Scientist: A phenylalanine on a strand marks this site on the target, a 3-hydroxyacyl-ACP dehydratase FabZ family protein from Streptococcus mutans.

The target sequence is MNDVRKKLKQRPPFLMVDRVIKADEDEVTCEKFVSENAAYLQGHFPEDPVFPGVLIIEFAAQSSMFLDFEKLGLEANNGYLANVEKFTFSELVRPGTILISRVHFKRVFGNFVITECEISDDQNNKVAKGILKFFIESKIN

The starting 76-residue minibinder is GVEEAKEALLKKAEELLSEDKLKQMKDFFDKNKDKDPETQANALQKFIINLIDDDQDDLYDAADPLLQAYIEEIKQ

A model of the two together, with the target as the first chain:
């Protein structure tokens, strides 16, 4: 069992990662099931349920927090989303979809970490991709 | 030092940035020139992250020596 709650501070209903599938030095893969009965689809949209693009971004951002920041040279305390760049959405996400995030580390600049994110479904259809930049709050020596 | 690293970054920026972004960088340096090294280092990080794209490695590589120069001044 992955310990998503030990790594992420978010809690239901804003916890977007269901499982961590793989977490290597510079690559993370996570999973989210988009439930037909999920409360967040109630208002988006009542007669045409679609998983919001902004929540796809949040899923990618939470997935990125499973990178091993210590191996990247950061004594991480908290991470904050600082910039969303070049995000594009190729497919609408309907109830019943399993989303797969693949996050690749790109660069550290000072206290900032840059990641490249690709989101697909469980049938390997491309859903979204983009760049996320995080400010990583460092612990004091 | 800081001035040499700043000039190297600006030279690279003249090669790679649009006129508008280059002006923003020059204005950033003018605005921050009299601030202490820690303030300048923090401001530089935020400025660079928001100004240049993820794939402009040459600009990030040119900015890193400047950031390190400010960090060295903080240690003094």
């Amino acid at each position: 069992m992955n310990d998503v709650r030990k790594k992420l501070k978010q809690r239901p209903p804003f916890l977007m990662v269901d499982r961590v599938i793989k977490a290597d030095e510079d690559e993370v893969t996570c999973e989210k099931f988009v439930s037909e009965n999920a409360a967040y689809l109630q208002g988006h949209f009542p007669e045409d349920p679609v998983f919001p693009g902004v929540l796809i971004i949040e899923f990618a951002a939470q997935s990125s927090m499973f990178l091993d920041f210590e191996k990247l040279g950061l004594e991480a305390n908290n991470g904050y989303l600082a910039n969303v760049e070049k995000f594009t959405f190729s497919e609408l996400v309907r109830p019943g979809t399993i989303l797969i995030s693949r996050v690749h580390f790109k660069r550290v600049f000072g206290n900032f970490v840059i990641t490249e994110c690709e989101i697909s479904d469980d049938q390997n259809n491309k859903v979204a991709k983009g760049i996320l930049k995080f400010f990583i709050e460092s612990k004091i020596n | 030092g800081v001035e040499e690293a700043k000039e190297a970054l600006l030279k690279k920026a003249e090669e790679l940035l649009s006129e508008d972004k280059l002006k923003q960088m020059k204005d950033f340096f003018d605005k921050n020139k009299d601030k202490d090294p820690e303030t300048q280092a923090n401001a530089l990080q935020k400025f660079i992250i928001n100004l240049i794209d993820d794939d402009q490695d040459d600009l990030y590589d040119a900015a890193d020596p400047l950031l390190q120069a400010y960090i060295e001044e903080i240690k003094q």

Colleague: That is target Phe109, which meets binder helices 3 and 4. The structures and binding effects here all come from computation, not measurement.

Scientist: Binder Ile48, in helix 3, rests against that ring. Is p.Ile48Tyr likely to gain or lose affinity?

Colleague: It is predicted to lose a great deal, so the starting design remains our reference, the best so far. No reliable bound structure emerges. Tyrosine may be too large for the space beside target Phe109.

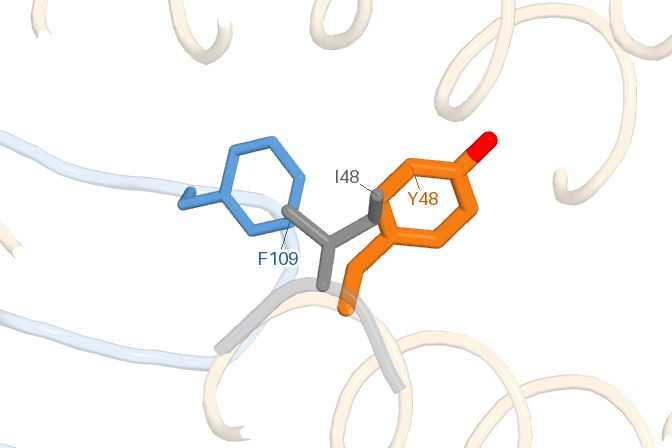
Binder p.Ile48Tyr beside target Phe109, with the old side chain gray, the new one orange and target residues blue. These views use one predicted model apiece and draw its polar contacts as dashes; the text goes by what most predictions agree on, which may be fewer bonds.

Scientist: Binder Leu67 touches target Phe109 from helix 4. Verdict on p.Leu67Lys?

Colleague: Strongly detrimental in the prediction, with the binder's placement uncertain. A charged side chain probably replaces leucine's nonpolar cover poorly.

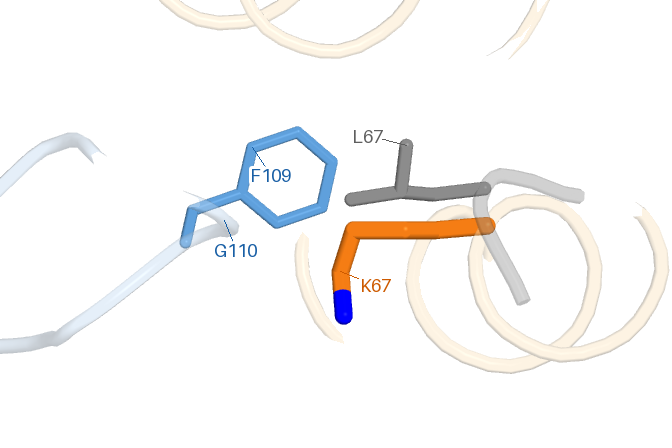
Binder p.Leu67Lys with target Phe109 and Gly110.

Scientist: Binder Ala43, in helix 3, makes no lasting target contact. How do you rate p.Ala43Leu?

Colleague: Most likely neutral, as modelled, so it isn't kept. Leucine doesn't engage the target either. Binder Tyr60 loses its hydrogen bond to target Lys133, at no evident cost.

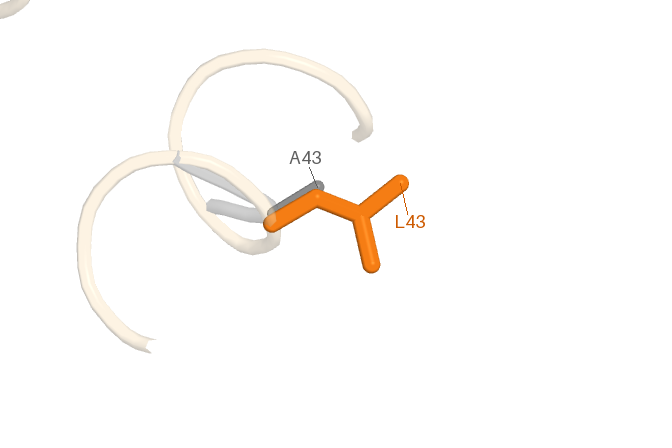
Binder p.Ala43Leu, with no target residue near enough to draw.

Scientist: Binder Ile49, in helix 3, nestles among target Phe109, Phe112, Ile114 and Lys133, and its backbone hydrogen-bonds to that lysine. Does p.Ile49Leu bind worse than the reference?

Colleague: Yes, it is predicted to be far worse, with no convincing complex. Leucine is similarly hydrophobic but branches differently, which suggests that shape matters here.

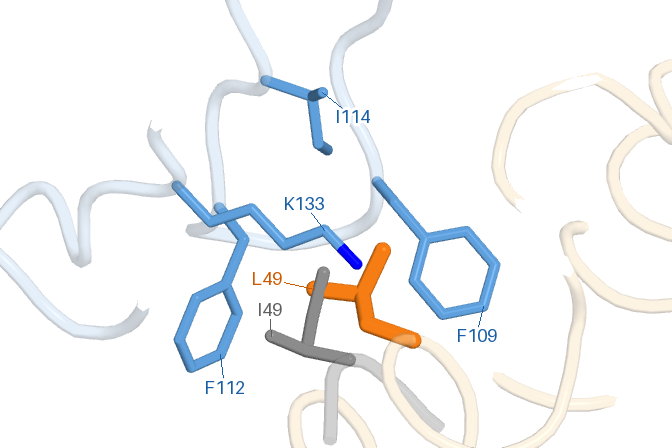
Binder p.Ile49Leu with target Phe109, Phe112, Ile114 and Lys133.

Scientist: Binder Asp54, in the loop between helices 3 and 4, forms salt bridges with target Lys86 and Lys106 and lies against Lys106 and Ile131. Its backbone hydrogen-bonds to target Glu85, whose like charge is close. Imagine changing only this, with p.Asp54Ile. How would affinity compare?

Colleague: Expected affinity is much lower than the reference's, and no dependable arrangement emerges. The branched side chain may crowd the loop's approach to the target.

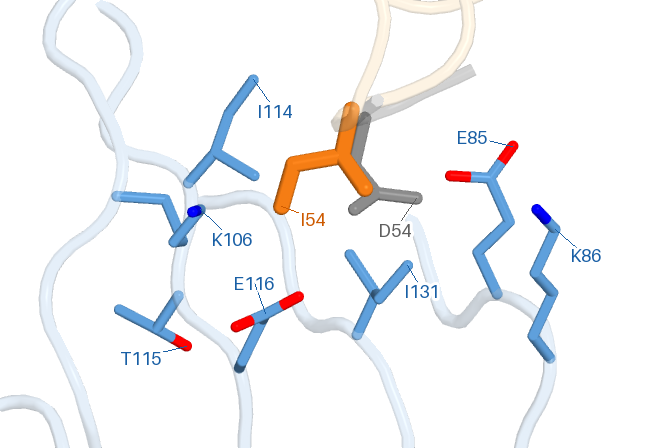
Binder p.Asp54Ile with target Glu85, Lys86, Lys106 and Ile131.

Scientist: Binder Asp61, in helix 4, pairs with target Arg107. Would p.Asp61Ile gain or lose affinity?

Colleague: It is expected to lose heavily. Its contacts can't be assigned, but replacing an acid with a bulky nonpolar group beside arginine is a plausible cause.

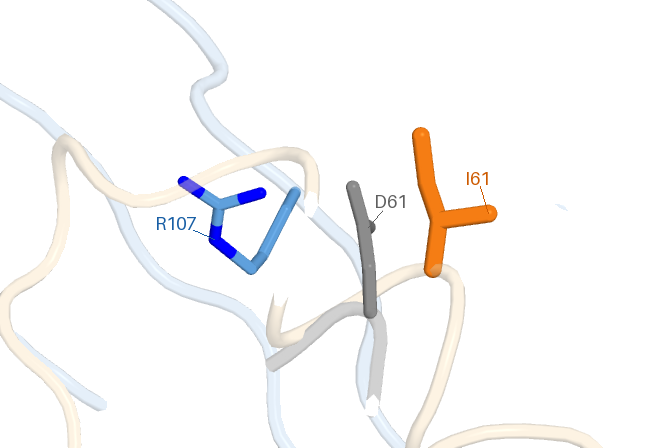
Binder p.Asp61Ile with target Arg107.

Scientist: Binder Asn50, in helix 3, hydrogen-bonds to target Asn83. Your verdict on p.Asn50Ser?

Colleague: Very detrimental, as computed, leaving the binding geometry unresolved. Serine can make hydrogen bonds but may be too short for this one.

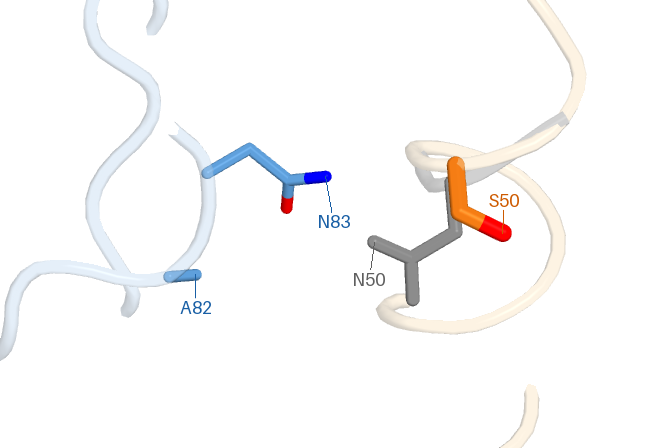
Binder p.Asn50Ser with target Ala82 and Asn83.

Scientist: Back to binder Asp54, beside target Glu85, Ile131 and the lysines. Rate p.Asp54Leu.

Colleague: Most likely very harmful, since the prediction yields no trustworthy complex. Leucine fares like isoleucine, so bulk seems a likelier problem than where the side chain branches.

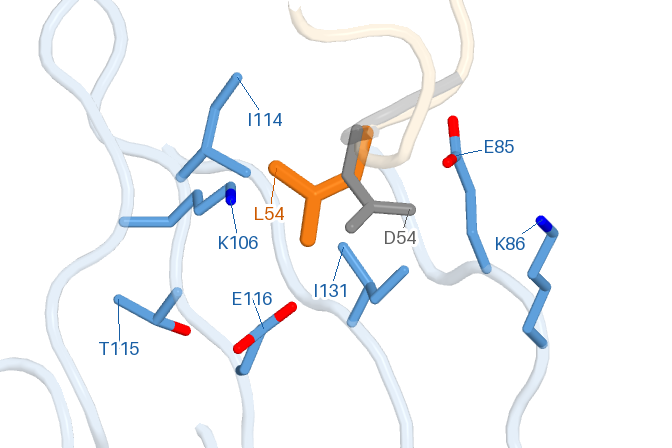
Binder p.Asp54Leu with target Glu85, Lys86, Lys106 and Ile131.

Scientist: Binder Ile49 sits in the nonpolar patch around target Phe109 and Phe112. Is p.Ile49His worse than the reference?

Colleague: Yes, predicted binding is far worse, without a settled position on the target. A flat, polar ring probably can't reproduce isoleucine's fit.

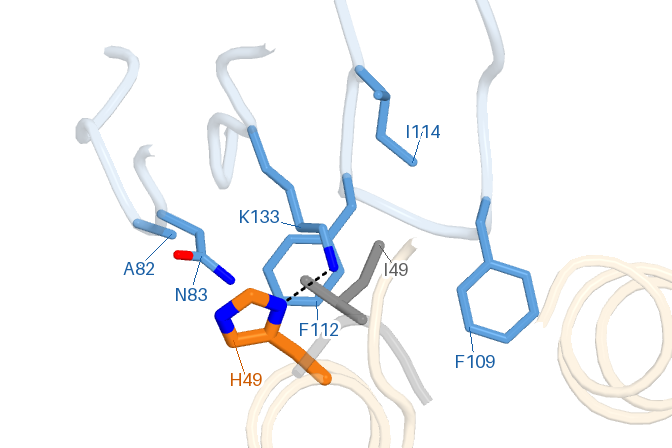
Binder p.Ile49His with target Phe109, Phe112, Ile114 and Lys133.

Scientist: Binder Tyr60, in helix 4, lies against target Arg107, Phe109 and Ile114 and hydrogen-bonds to Lys133. Suppose p.Tyr60Trp is the only difference. How does affinity compare?

Colleague: Modelled affinity is roughly unchanged, and the reference stays. Tryptophan keeps the packing but loses the hydrogen bond. Binder Ile49 also loses touch with target Phe109, and the salt bridges from binder Asp54 to target Lys106 and binder Asp61 to target Arg107 disappear. Perhaps the broader ring compensates.

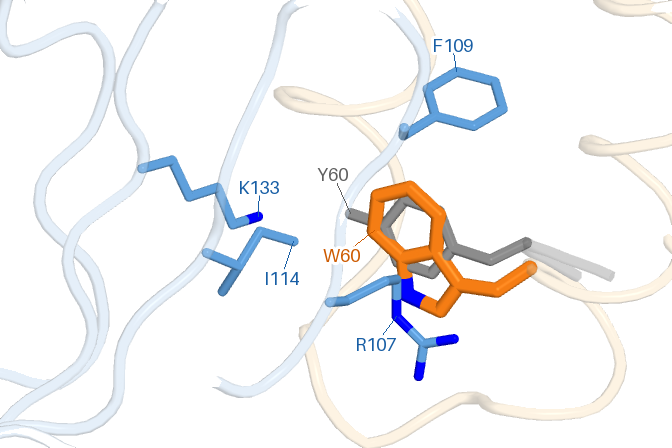
Binder p.Tyr60Trp with target Arg107, Phe109, Ile114 and Lys133.

Scientist: Binder Asp53, in the loop, sits near another acid, target Glu85. Is p.Asp53Glu likely to gain or lose affinity?

Colleague: A large loss is predicted, with no clear docking arrangement. The longer side chain might bring the negative charges closer or disturb the loop's shape.

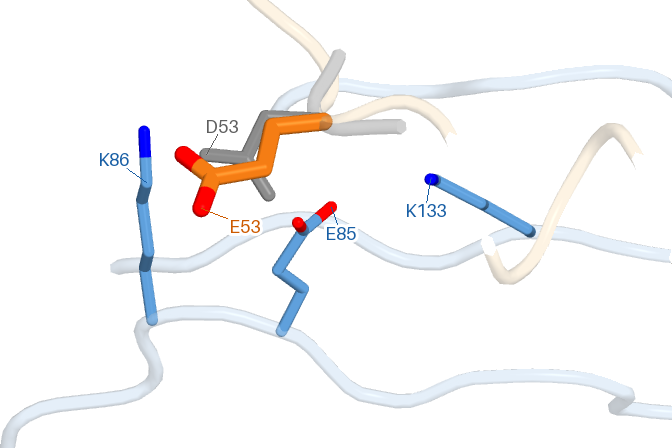
Binder p.Asp53Glu with target Glu85, Lys86 and Lys133.

Scientist: Binder Asp54 still bridges to target Lys86 and Lys106, close to Glu85. Verdict on p.Asp54Ala?

Colleague: Beneficial in the prediction, and this mutant becomes the reference. Alanine gives up the salt bridges but keeps the backbone bond to target Glu85 and the packing against Lys106 and Ile131. Binder Asp57 now pairs with target Lys106 and binder Asp53 touches target Glu85, while binder Gln45 leaves target Gly110. I infer that alanine relieves charge repulsion without the bulk of leucine or isoleucine.

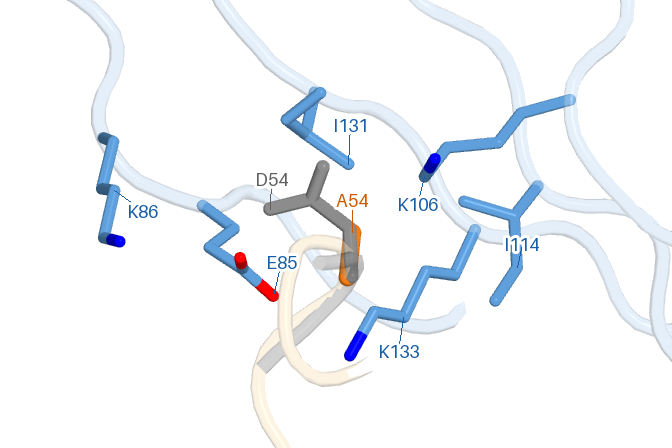
Binder p.Asp54Ala with target Glu85, Lys86, Lys106 and Ile131.

Scientist: Binder Phe29, in helix 2, has no consistent target contact. How would you rate p.Phe29Leu?

Colleague: Most likely harmful to computed binding, so it is dropped. Leucine also stays off the interface, and the contacts don't explain the loss.

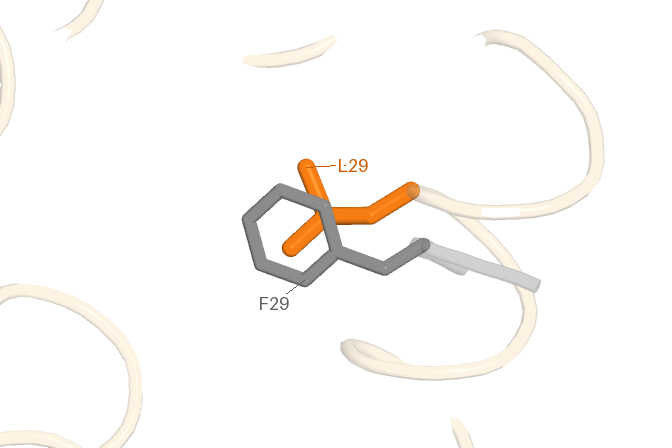
Binder p.Phe29Leu, with no target residue near enough to draw.

Scientist: Binder Lys31, also in helix 2, has no regular partner on the target. Is p.Lys31Asp worse than the reference?

Colleague: No, they're predicted to be comparable, and lysine stays. Aspartate finds no partner either, which may be why reversing the charge matters little.

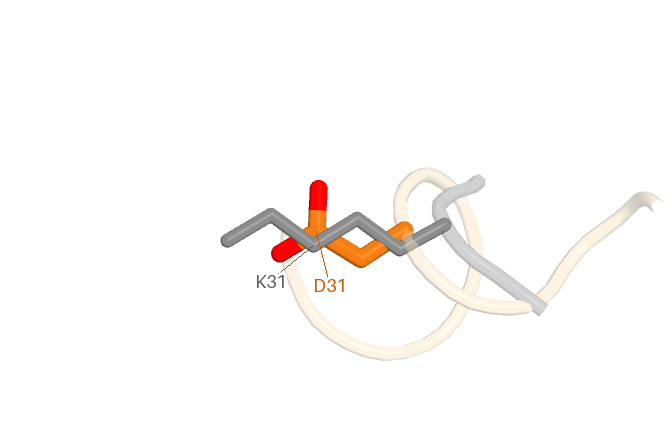
Binder p.Lys31Asp, with no target residue close enough to show.

Scientist: Binder Ile52, in the loop, hydrogen-bonds through its backbone to target Lys133. Imagine the reference with just p.Ile52Lys. What happens to affinity?

Colleague: It is expected to be lower. Lysine lacks that bond and only grazes target Glu85. Binder Asp53 loses its packing against Glu85, and binder Ala54 loses its backbone bond there and its contact with target Ile131. Binder Gln45 regains target Gly110, but the loop seems to sit less snugly.

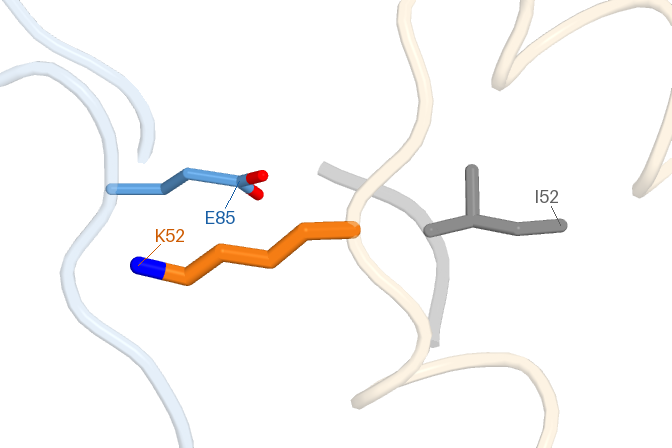
Binder p.Ile52Lys with target Glu85, the old binder overlaid on the new pose.

Scientist: Binder Ala54 touches target Lys106 and Ile131, with its backbone bonded to Glu85. Would p.Ala54Ser gain or lose affinity?

Colleague: It is predicted to lose, so alanine stays. Serine retains those contacts and adds a hydrogen bond to target Glu85, while binder Asp53 stops packing there. The new bond may not repay the cost of removing water from the hydroxyl.

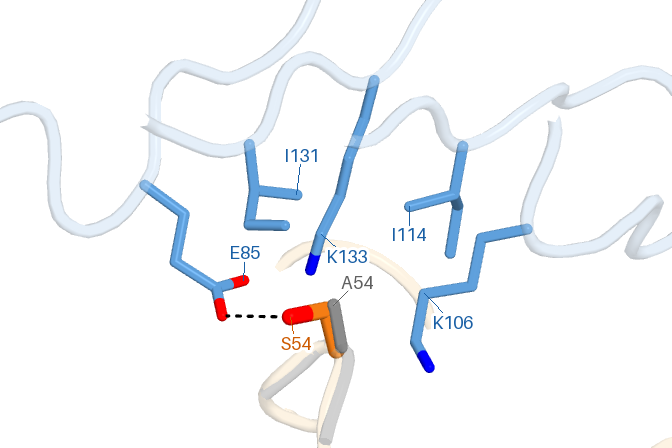
Binder p.Ala54Ser with target Glu85, Lys106 and Ile131.

Scientist: Binder Asn42, in helix 3, just brushes target Asn111. Verdict on p.Asn42Lys?

Colleague: Strongly beneficial, as modelled, making this the new reference. Lysine has no persistent target contact, though nearby binder Gln45 gains packing against target Phe109 and Gly110. Helix 3 may seat better, but the contacts don't fully explain so large a gain.

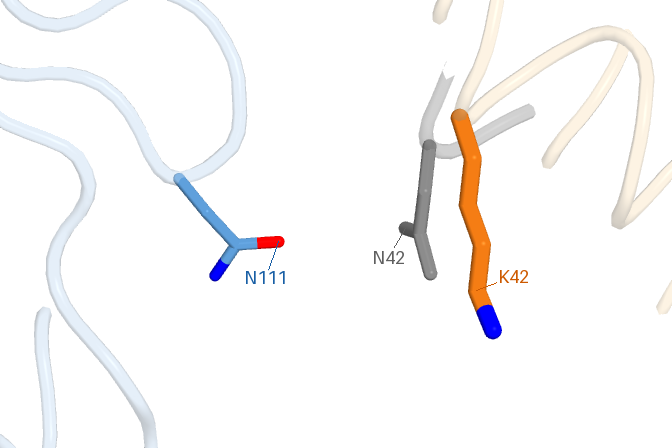
Binder p.Asn42Lys with target Asn111.

Scientist: Which design is best overall?

Colleague: The p.Asn42Lys/p.Asp54Ala mutant, which is predicted to bind far better than the start and has a confidently modelled interface.

Its sequence is GVEEAKEALLKKAEELLSEDKLKQMKDFFDKNKDKDPETQAKALQKFIINLIDADQDDLYDAADPLLQAYIEEIKQ

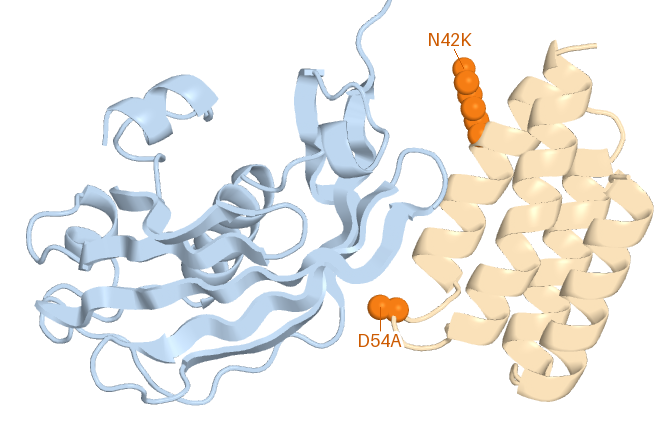
The final complex, with the target pale blue, the binder pale orange and the p.Asn42Lys/p.Asp54Ala side chains as orange spheres.

Scientist: So what does this target want from a binder?

Colleague: The predictions favor closely fitted nonpolar cover for target Phe109, from binder Ile48, Ile49 and Leu67, with tyrosine or tryptophan at 60. Binder Gln45, Lys46 and Ile49 cover target Phe112. Around that patch, they favor binder Asn50 facing target Asn83, and acids facing positive charges: binder Asp53 and Asp55 at target Lys86, binder Asp57 at target Lys106 and Arg107, and binder Asp61 at that arginine.

In the binder's loop, they favor Ile52 and a small, nonpolar Ala54, whose backbones bond to target Lys133 and Glu85 respectively. Binder Lys42 and Phe29 are preferred too, apparently indirectly. They argue against bulk or a hydroxyl at binder position 54, tyrosine at 48, lysine at 52 or 67, and isoleucine at 61. Even conservative changes at binder positions 49, 50 and 53 carry large predicted costs.